Client: My target is a TusA family sulfurtransferase from Micrococcales: MSAETPAGTEPSATGERVLLDNRRIPCAVGLIKAARTIADLESGTVLEIWSRDRFAPMEIPIWAERDGHLATALGRRGRWPTGYYVFEVVKDALPG

My starting binder is an antibody Fv: VH: QVQLQQSGAEVKKPGESLKISCKGSGYDFTRYFIGWVRQMPGKGLEWMGIIYPKISATRYSPSFQGQVTISADKSISTAYMQWSSLKASDTAMYYCARAIVEKNKKYYLFIGFGFDIWGQGTMVTVSS VL: DIQMTQSPSTLSASVGDRVTITCRASQSDENYIAWYQQKPGKAPKLLIYQASTLHSGVPSRFSGSESGTEFTLTISSLQPDDFATYYCQQNRAWIATFGQGTKLEIK

Computed backbone of the complex, before any changes:
């Protein structure tokens, strides 16, 4: 499956997983891109976010909760110094 | 009173289809996830999958992916599990359960779900 | 793949005993853990969630703890009502796995 980097990807049918590669940008810009990308997705679509920013573990869940999404950490991929955080954000899946 | 009411016991033959139901009452069905758990006779619990009925977002255990279909109709507060072709090995008790999404204490990331309300179970027997 | 080992599979004990049931996760990642009690012919009942938080209405003799990849359920002073089968459940976010179960029997 294609890896989608910066800017939004075209959403696809049910069960879709969309990649946002934010490894080369700071979290603030990355969150703007995440918000723009997820706005165009259908509810239930999974947005996978890659980041090297040390603030991502704090800021991604805060953003997701504010916008009604459900965020989880999938851990880190790779080893230092090229390792990155991986997050999974499911659009509109925040209960309540 | 919060409860999940499951459809009645089923006796089926291999190859037949089946759809069982789980109806929630006493709470807002669209604000909680529903999980499905299998228990084969004399055996332990096996998680099968989970659905968020509000948006039909669904995840399956790898062991059950492609074996069953989980769905929901939020307009009648009901979740479903469906088999297209039953096997004798599908003989089991099937529970639905309301899932509470849990977040870690540090960053409040989603880490899992606990099943706080359970249906009474639907016994499915598949034999020739 | 989450692999979960629950032990012991059967435990014989007397009223008043302190009993401990253990689940081991295959990974040392942060894990969600819940504990359930099930009696014959009945649905499971939530006891403990997030490793150590007591579910509403559960007696205080039940407690849960974690150390690394090991998670324990402890009953500090066993009562007649506690003879049942116990299951742990682990999540890594969306994927849940139950332990094999521990049957707690009267000695």
């Amino acid at each position: 499956m294609s890896a989608e980097t910066p800017a939004g990807t075209e959403p696809s049918a049910t069960g879709e997983r969309v990649l946002l590669d934010n490894r080369r940008i700071p979290c603030a810009v990355g969150l703007i891109k995440a918000a723009r990308t997820i706005a165009d997705l259908e509810s239930g679509t999974v947005l996978e976010i890659w980041s090297r920013d040390r603030f991502a573990p704090m800021e991604i869940p805060i953003w997701a909760e504010r916008d009604g999404h459900l965020a989880t950490a999938l851990g880190r991929r790779g080893r230092w110094p090229t390792g990155y955080y991986v997050f999974e954000v499911v659009k509109d899946a925040l209960p309540g | 009173q919060v409860q999940l009411q499951q459809s009645g016991a089923e006796v089926k033959k291999p190859g037949e289809s089946l759809k069982i139901s789980c109806k929630g009452s006493g709470y807002d069905f669209t604000r909680y996830f529903i999980g499905w758990v299998r228990q084969m006779p004399g055996k332990g619990l096996e998680w099968m999958g989970i659905i968020y009925p509000k948006i039909s977002a669904t995840r399956y255990s790898p062991s059950f992916q492609g074996q069953v279909t989980i769905s929901a109709d939020k307009s009648i507060s009901t979740a479903y599990m469906q088999w297209s072709s039953l096997k004798a090995s599908d003989t089991a008790m099937y529970y639905c359960a309301r899932a509470i999404v849990e977040k870690n204490k540090k960053y409040y990331l989603f880490i899992g779900f606990g099943f706080d309300i359970w249906g009474q179970g639907t016994m499915v027997t598949v034999s020739s | 793949d989450i692999q979960m080992t629950q032990s012991p599979s059967t435990l014989s004990a007397s009223v008043g005993d302190r009993v401990t049931i253990t689940c081991r996760a295959s990974q040392s990642d942060e894990n969600y853990i819940a504990w359930y009690q099930q009696k014959p012919g009945k649905a499971p009942k939530l006891l403990i969630y997030q490793a150590s938080t007591l579910h509403s209405g559960v007696p205080s003799r039940f407690s849960g703890s974690e150390s690394g990849t090991e998670f324990t359920l402890t009953i500090s002073s066993l009562q007649p009502d506690d003879f049942a089968t116990y299951y742990c459940q682990q999540n890594r976010a969306w994927i849940a796995t139950f332990g094999q179960g521990t049957k707690l029997e009267i000695k």

How does it sit?

Consultant: The structures and outcomes here are all computed estimates, not measurements. Numbering is sequential along each chain, with no antibody scheme.

Heavy Arg31 and Phe33 in CDR-H1, with Tyr52 and Ile55 in CDR-H2, gather around the target's tail, Asp92 to Gly96. In CDR-H3, heavy Leu109 and Phe110 lie along the target strand around Ala71, while heavy Tyr107 and Lys103 meet the neighbouring helix. Light Trp94 rests on target Leu70 and Val90.

Client: The first step swaps heavy Phe33, which rests on target Pro95, to Tyr. Does that improve binding?

Consultant: Yes, in the prediction, and it becomes the current lead. The ring stays on Pro95, and the added hydroxyl hydrogen-bonds to the backbone of target Ala93, which probably explains the gain.

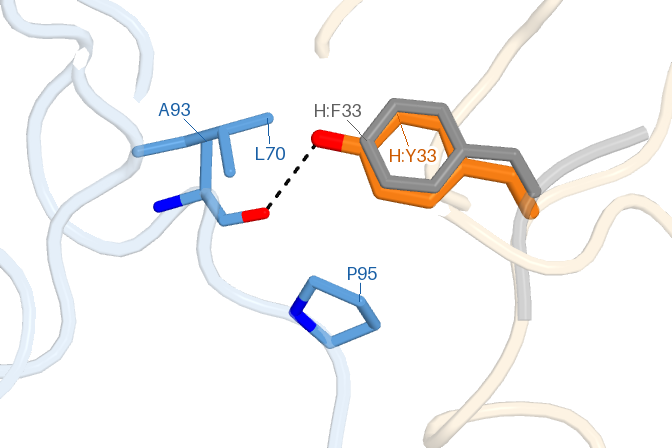
Heavy Phe33 to Tyr, with the old side chain gray, the new one orange, and target Leu70, Ala93 and Pro95 blue. The close-ups each come from a single predicted structure, whose polar contacts are dashed; the discussion ignores those that don't recur across predictions.

Client: Heavy Phe110 covers target Leu70 and Thr72, its backbone bonding to Ala71 and Thr72. How does Val there stack up against the current lead?

Consultant: Far behind on predicted binding. No reliable placement emerges, perhaps because the short, branched valine cannot cover that strand.

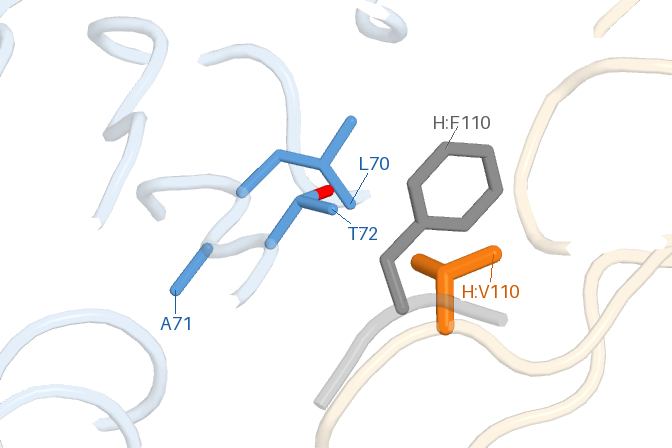
Heavy Phe110 to Val, beside target Leu70, Ala71 and Thr72.

Client: Heavy Ser56 in CDR-H2 makes a backbone hydrogen bond to target Thr14. Could you help me understand how Asn there affects recognition?

Consultant: Predicted recognition looks essentially the same, so Ser stays. Asn finds no lasting contact, suggesting that bond matters little.

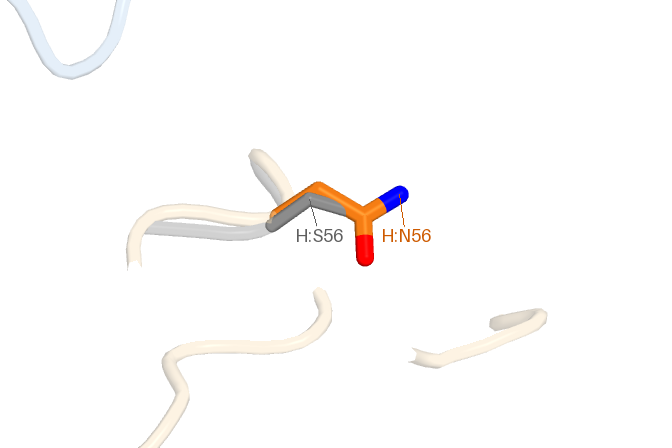
Heavy Ser56 to Asn, with no target residue near enough to draw.

Client: Heavy Tyr52 lies against target Ala93 and Pro95. Can a swap to Trp be regarded as beneficial?

Consultant: No, it is predicted to be highly detrimental. The docking becomes uncertain, and the double ring may be too bulky beside the tail.

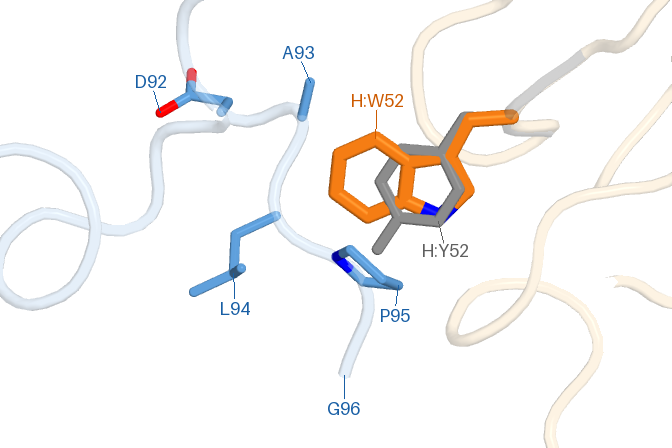
Heavy Tyr52 to Trp, overlaid on the earlier pose, with target Asp92 to Gly96.

Client: Consider heavy Leu109, which touches target Pro61, Thr72 and Ala73. Does Tyr raise, lower or preserve binding?

Consultant: It raises predicted binding and joins the current lead. Tyr touches target Pro61 and Ala73, while heavy Phe110 loses its bond to target Thr72. A ring may fit well between helix and strand, but the contacts alone don't explain the gain.

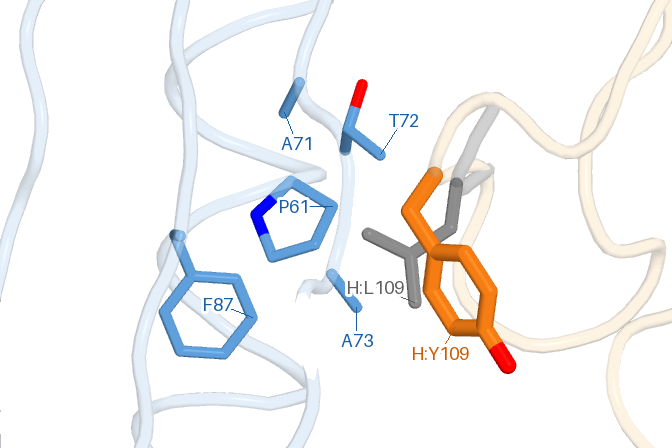
Heavy Leu109 to Tyr, among target Pro61, Ala71, Thr72, Ala73 and Phe87.

Client: Heavy Arg31 bonds to target Gly96 through both backbone and side chain, and heavy Tyr108 grazes target Pro61, Ile62 and Glu65. Does pairing Arg31 to His with Tyr108 to Phe improve binding?

Consultant: No, the prediction is roughly neutral, and neither is kept. His retains the backbone bond but loses the side-chain one, while Phe settles against target Ile62.

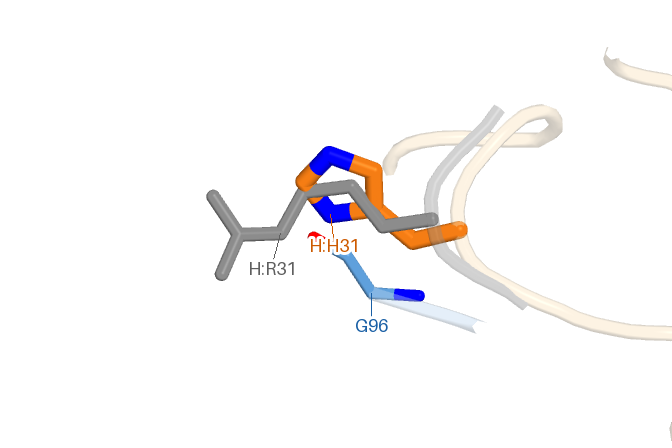
Heavy Arg31 to His, beside target Gly96.

Client: Heavy Tyr52 now spans target Ala93, Leu94 and Pro95. How does His there compare with the current lead?

Consultant: Far behind, as modelled. Of those three, His reaches only Ala93. Since Trp also fares badly, this site seems to need something close to tyrosine's size and shape.

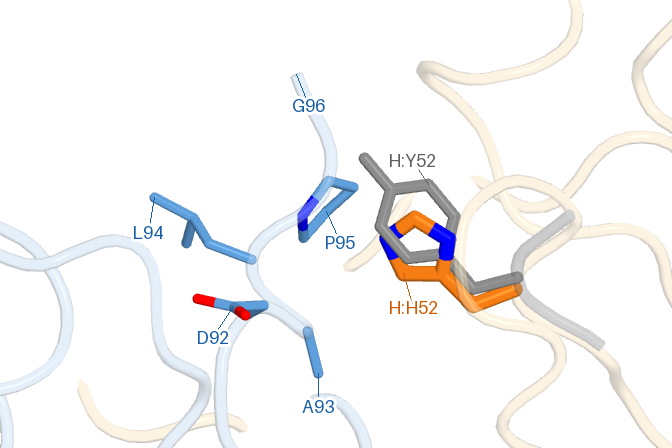
Heavy Tyr52 to His, along target Asp92 to Gly96.

Client: Heavy Tyr33 bonds to target Ala93 and leans on Pro95. What does a swap to Leu do to recognition?

Consultant: Predicted recognition suffers greatly. Leu still meets the proline, but lacks the ring and hydroxyl that probably secure the tail.

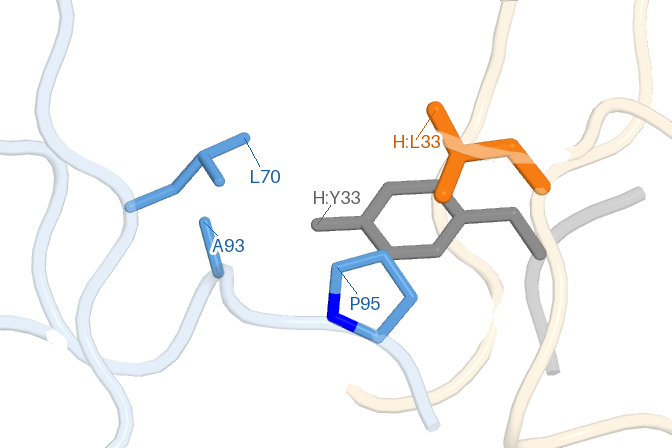
Heavy Tyr33 to Leu, near target Leu70, Ala93 and Pro95.

Client: Heavy Ala57 in CDR-H2 only just reaches target Gly44. Is Leu there beneficial?

Consultant: Yes, it is predicted to help, and it enters the current lead. The longer side chain reaches target Val90, plausibly burying more nonpolar surface, although two CDR-H3 contacts drop away.

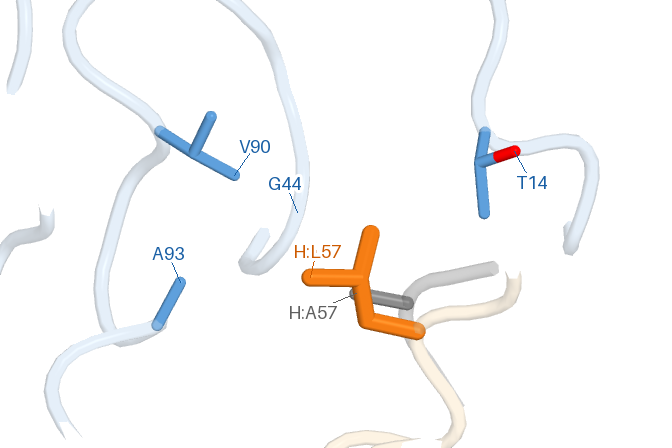
Heavy Ala57 to Leu, with target Thr14, Gly44, Val90 and Ala93.

Client: Consider heavy Arg31 again, doubly bonded to target Gly96. Does Leu raise, lower or preserve binding?

Consultant: It preserves computed binding, so Arg stays. Leu still touches Gly96 and keeps the backbone bond, so arginine's extra bond looks dispensable.

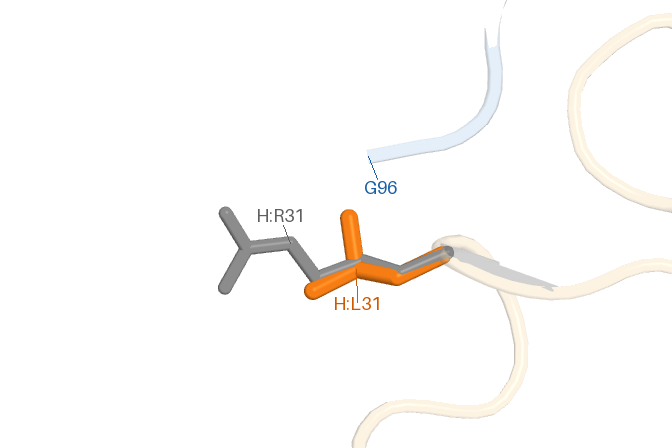
Heavy Arg31 to Leu, beside target Gly96.

Client: Heavy Tyr108 skims target Pro61 and Glu65, and heavy Tyr109 touches target Pro61 and Ala73. Does Tyr108 to His together with Tyr109 to Phe improve binding?

Consultant: Yes, by prediction, and both carry forward. His only brushes target Pro61, while Phe nestles among target Pro57, Pro61, Ala71, Thr72, Ala73 and Phe87. Dropping the hydroxyl may suit this largely nonpolar pocket, though neither swap can be credited alone. Meanwhile light Trp94 takes over from heavy Leu57 against target Val90.

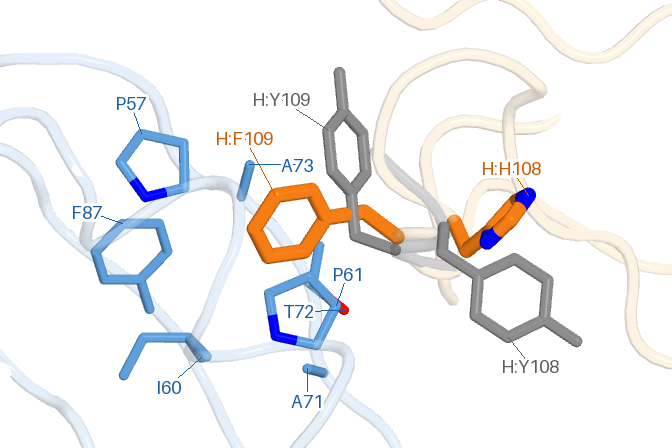
Heavy Tyr109 to Phe and Tyr108 to His, with target residues including Pro57, Pro61, Ala73 and Phe87.

Client: Heavy Arg31 holds target Gly96, and heavy Arg59 now just grazes target Thr14, Val46 and Val90. How do Arg31 to Thr and Arg59 to Met together affect recognition?

Consultant: Predicted recognition suffers. Thr keeps the backbone bond, and Met meets target Glu10, Pro11 and Ala13. Heavy position 31 tolerates other swaps, so I suspect Met, or the loss of two positive charges, but this step cannot separate them.

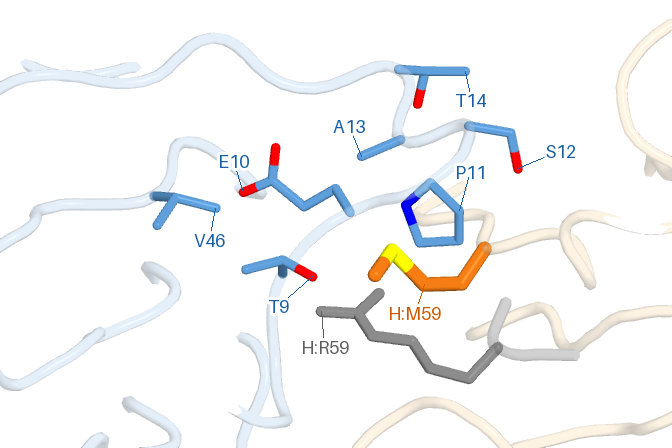
Heavy Arg59 to Met, near target Thr9 to Thr14 and Val46.

Client: Heavy Tyr33 holds target Ala93 and Pro95, and heavy Phe110 holds target Leu70 and Ala71. Is Tyr33 to Arg with Phe110 to Gly beneficial?

Consultant: No, it is computed to be severely detrimental, with no dependable docking. Removing both rings probably loosens the grip on tail and strand at once.

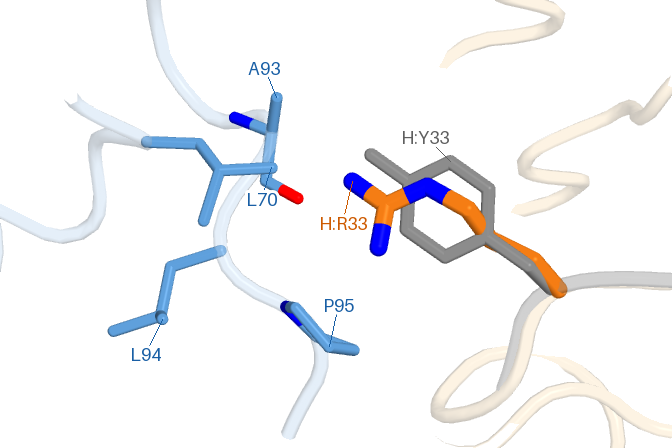
Heavy Tyr33 to Arg, overlaid on the earlier pose, with target Leu70 and Ala93 to Pro95.

Client: Take heavy Ile55, which sits against target Ser43 and Asp92. Does Thr raise, lower or preserve binding?

Consultant: It lowers predicted binding. Thr scarcely reaches Asp92, and heavy Tyr52 rearranges its contacts along the tail. Isoleucine's bulk may help keep that segment in place.

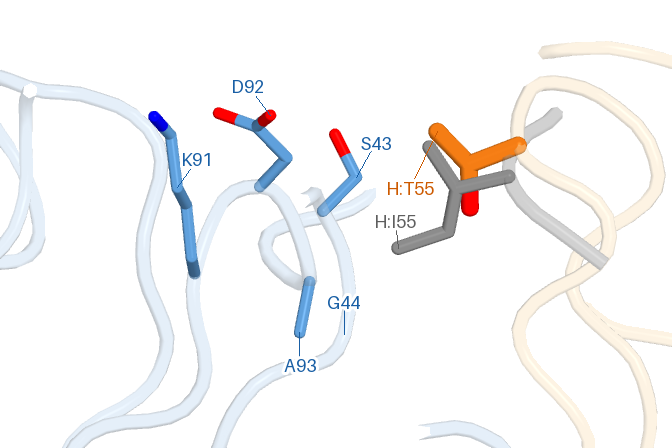
Heavy Ile55 to Thr, near target Ser43, Gly44 and Lys91 to Ala93.

Client: Heavy Leu57 now brushes target Gly44, Val90 and Ala93, and heavy Phe109 fills the pocket by target Pro61. Does Leu57 to Phe with Phe109 to Ile improve binding?

Consultant: No, predicted binding worsens. The new Phe meets target Gly44 and Val90, Ile stays in the pocket but misses target Pro57, and the binder shifts. Either swap could be responsible.

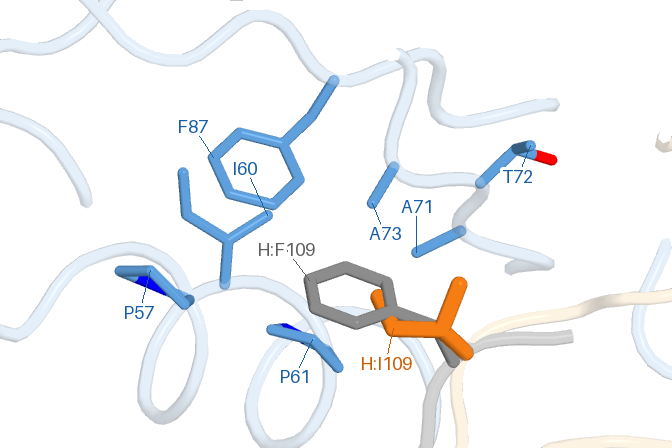
Heavy Phe109 to Ile, with target residues including Pro57, Pro61, Ala71 and Phe87.

Client: Heavy Phe109 occupies that pocket, and light Trp94 covers target Leu70 and Val90. How does Phe109 to Trp with Trp94 to Ser stack up?

Consultant: Behind the current lead, as predicted. The new Trp reaches target Ile60 and bonds to the backbone of Pro57, but Ser makes no stable contact. Losing the light-chain ring may outweigh any gain in the pocket.

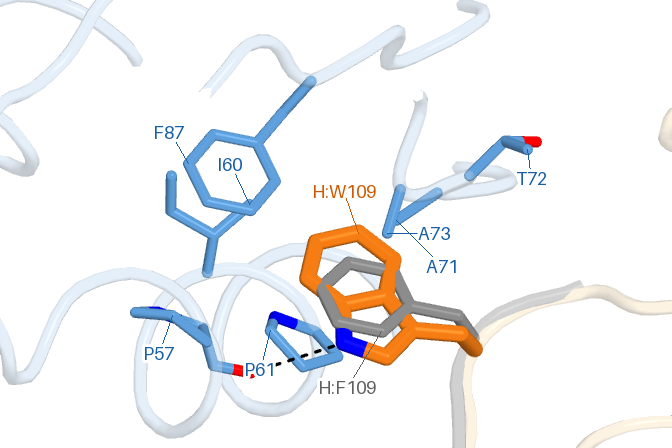
Heavy Phe109 to Trp, with target residues including Pro57, Ile60, Pro61 and Phe87.

Client: Heavy Phe110 lies on target Leu70 and pairs its backbone with Ala71. I wonder what Thr there does to recognition.

Consultant: Modelled recognition suffers badly. Thr loses hold of the target, and heavy Tyr107 leaves target Pro57 and Met58. Together with the Val result, this suggests the ring positions the surrounding loop.

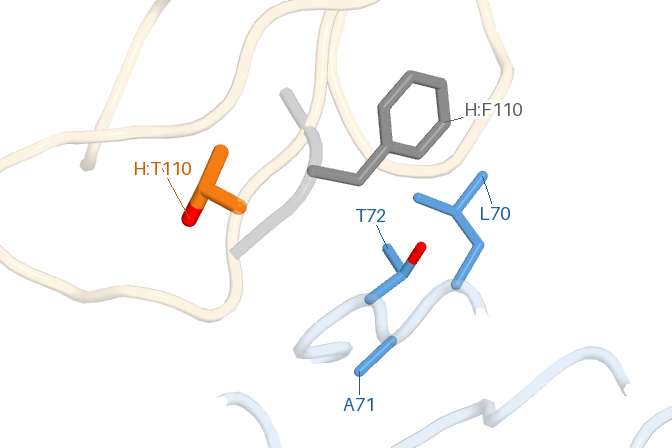
Heavy Phe110 to Thr, beside target Leu70, Ala71 and Thr72.

Client: Can heavy Tyr33 to Glu, where Tyr engages target Ala93 and Pro95, be regarded as beneficial?

Consultant: No, it is predicted to be very detrimental, and no clear binding mode appears. A likely reason is that charged Glu offers neither a ring for the proline nor a hydrogen-bond donor for the backbone.

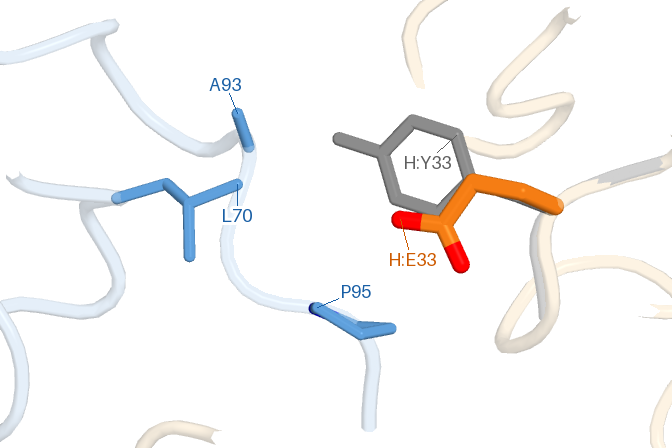
Heavy Tyr33 to Glu, overlaid on the earlier pose, with target Leu70, Ala93 and Pro95.

Client: Which design comes out best overall?

Consultant: The one with heavy Phe33 to Tyr, Ala57 to Leu, Tyr108 to His and Leu109 to Phe. It is predicted to bind far better than the start, with a confidently modelled interface.

Its sequence is: VH: QVQLQQSGAEVKKPGESLKISCKGSGYDFTRYYIGWVRQMPGKGLEWMGIIYPKISLTRYSPSFQGQVTISADKSISTAYMQWSSLKASDTAMYYCARAIVEKNKKYHFFIGFGFDIWGQGTMVTVSS VL: DIQMTQSPSTLSASVGDRVTITCRASQSDENYIAWYQQKPGKAPKLLIYQASTLHSGVPSRFSGSESGTEFTLTISSLQPDDFATYYCQQNRAWIATFGQGTKLEIK

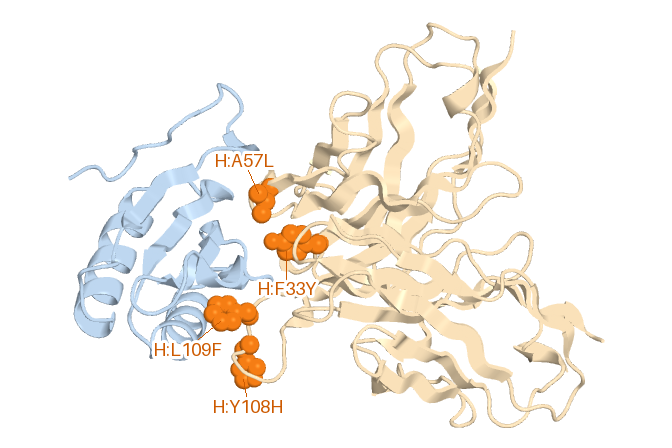
The whole final complex, with the target pale blue, the binder pale orange and the changed side chains as orange spheres.

Client: So what does this target want from a binder?

Consultant: The predictions favor well-fitted aromatic rings in two regions. At the target's tail, they favor Tyr at heavy 33 and 52, each lying against target Pro95 and hydrogen-bonding to the nearby backbone, supported by heavy Ile55. Along the strand and helix, they favor heavy Phe110 over target Leu70 and a ring at heavy 109, best seen as Phe alongside heavy His108.

Around these, Leu is preferred to Ala at heavy 57, and light Trp94 is probably worth keeping. Heavy Tyr107 on the helix and the salt bridge from heavy Lys103 to target Glu65 remain, though no swap tests them. Heavy 31 and 56, which bond through their backbones, look more tolerant.

The predictions argue against small or charged replacements for the key rings, against Trp or His at heavy 52, and against a smaller polar residue at heavy 55.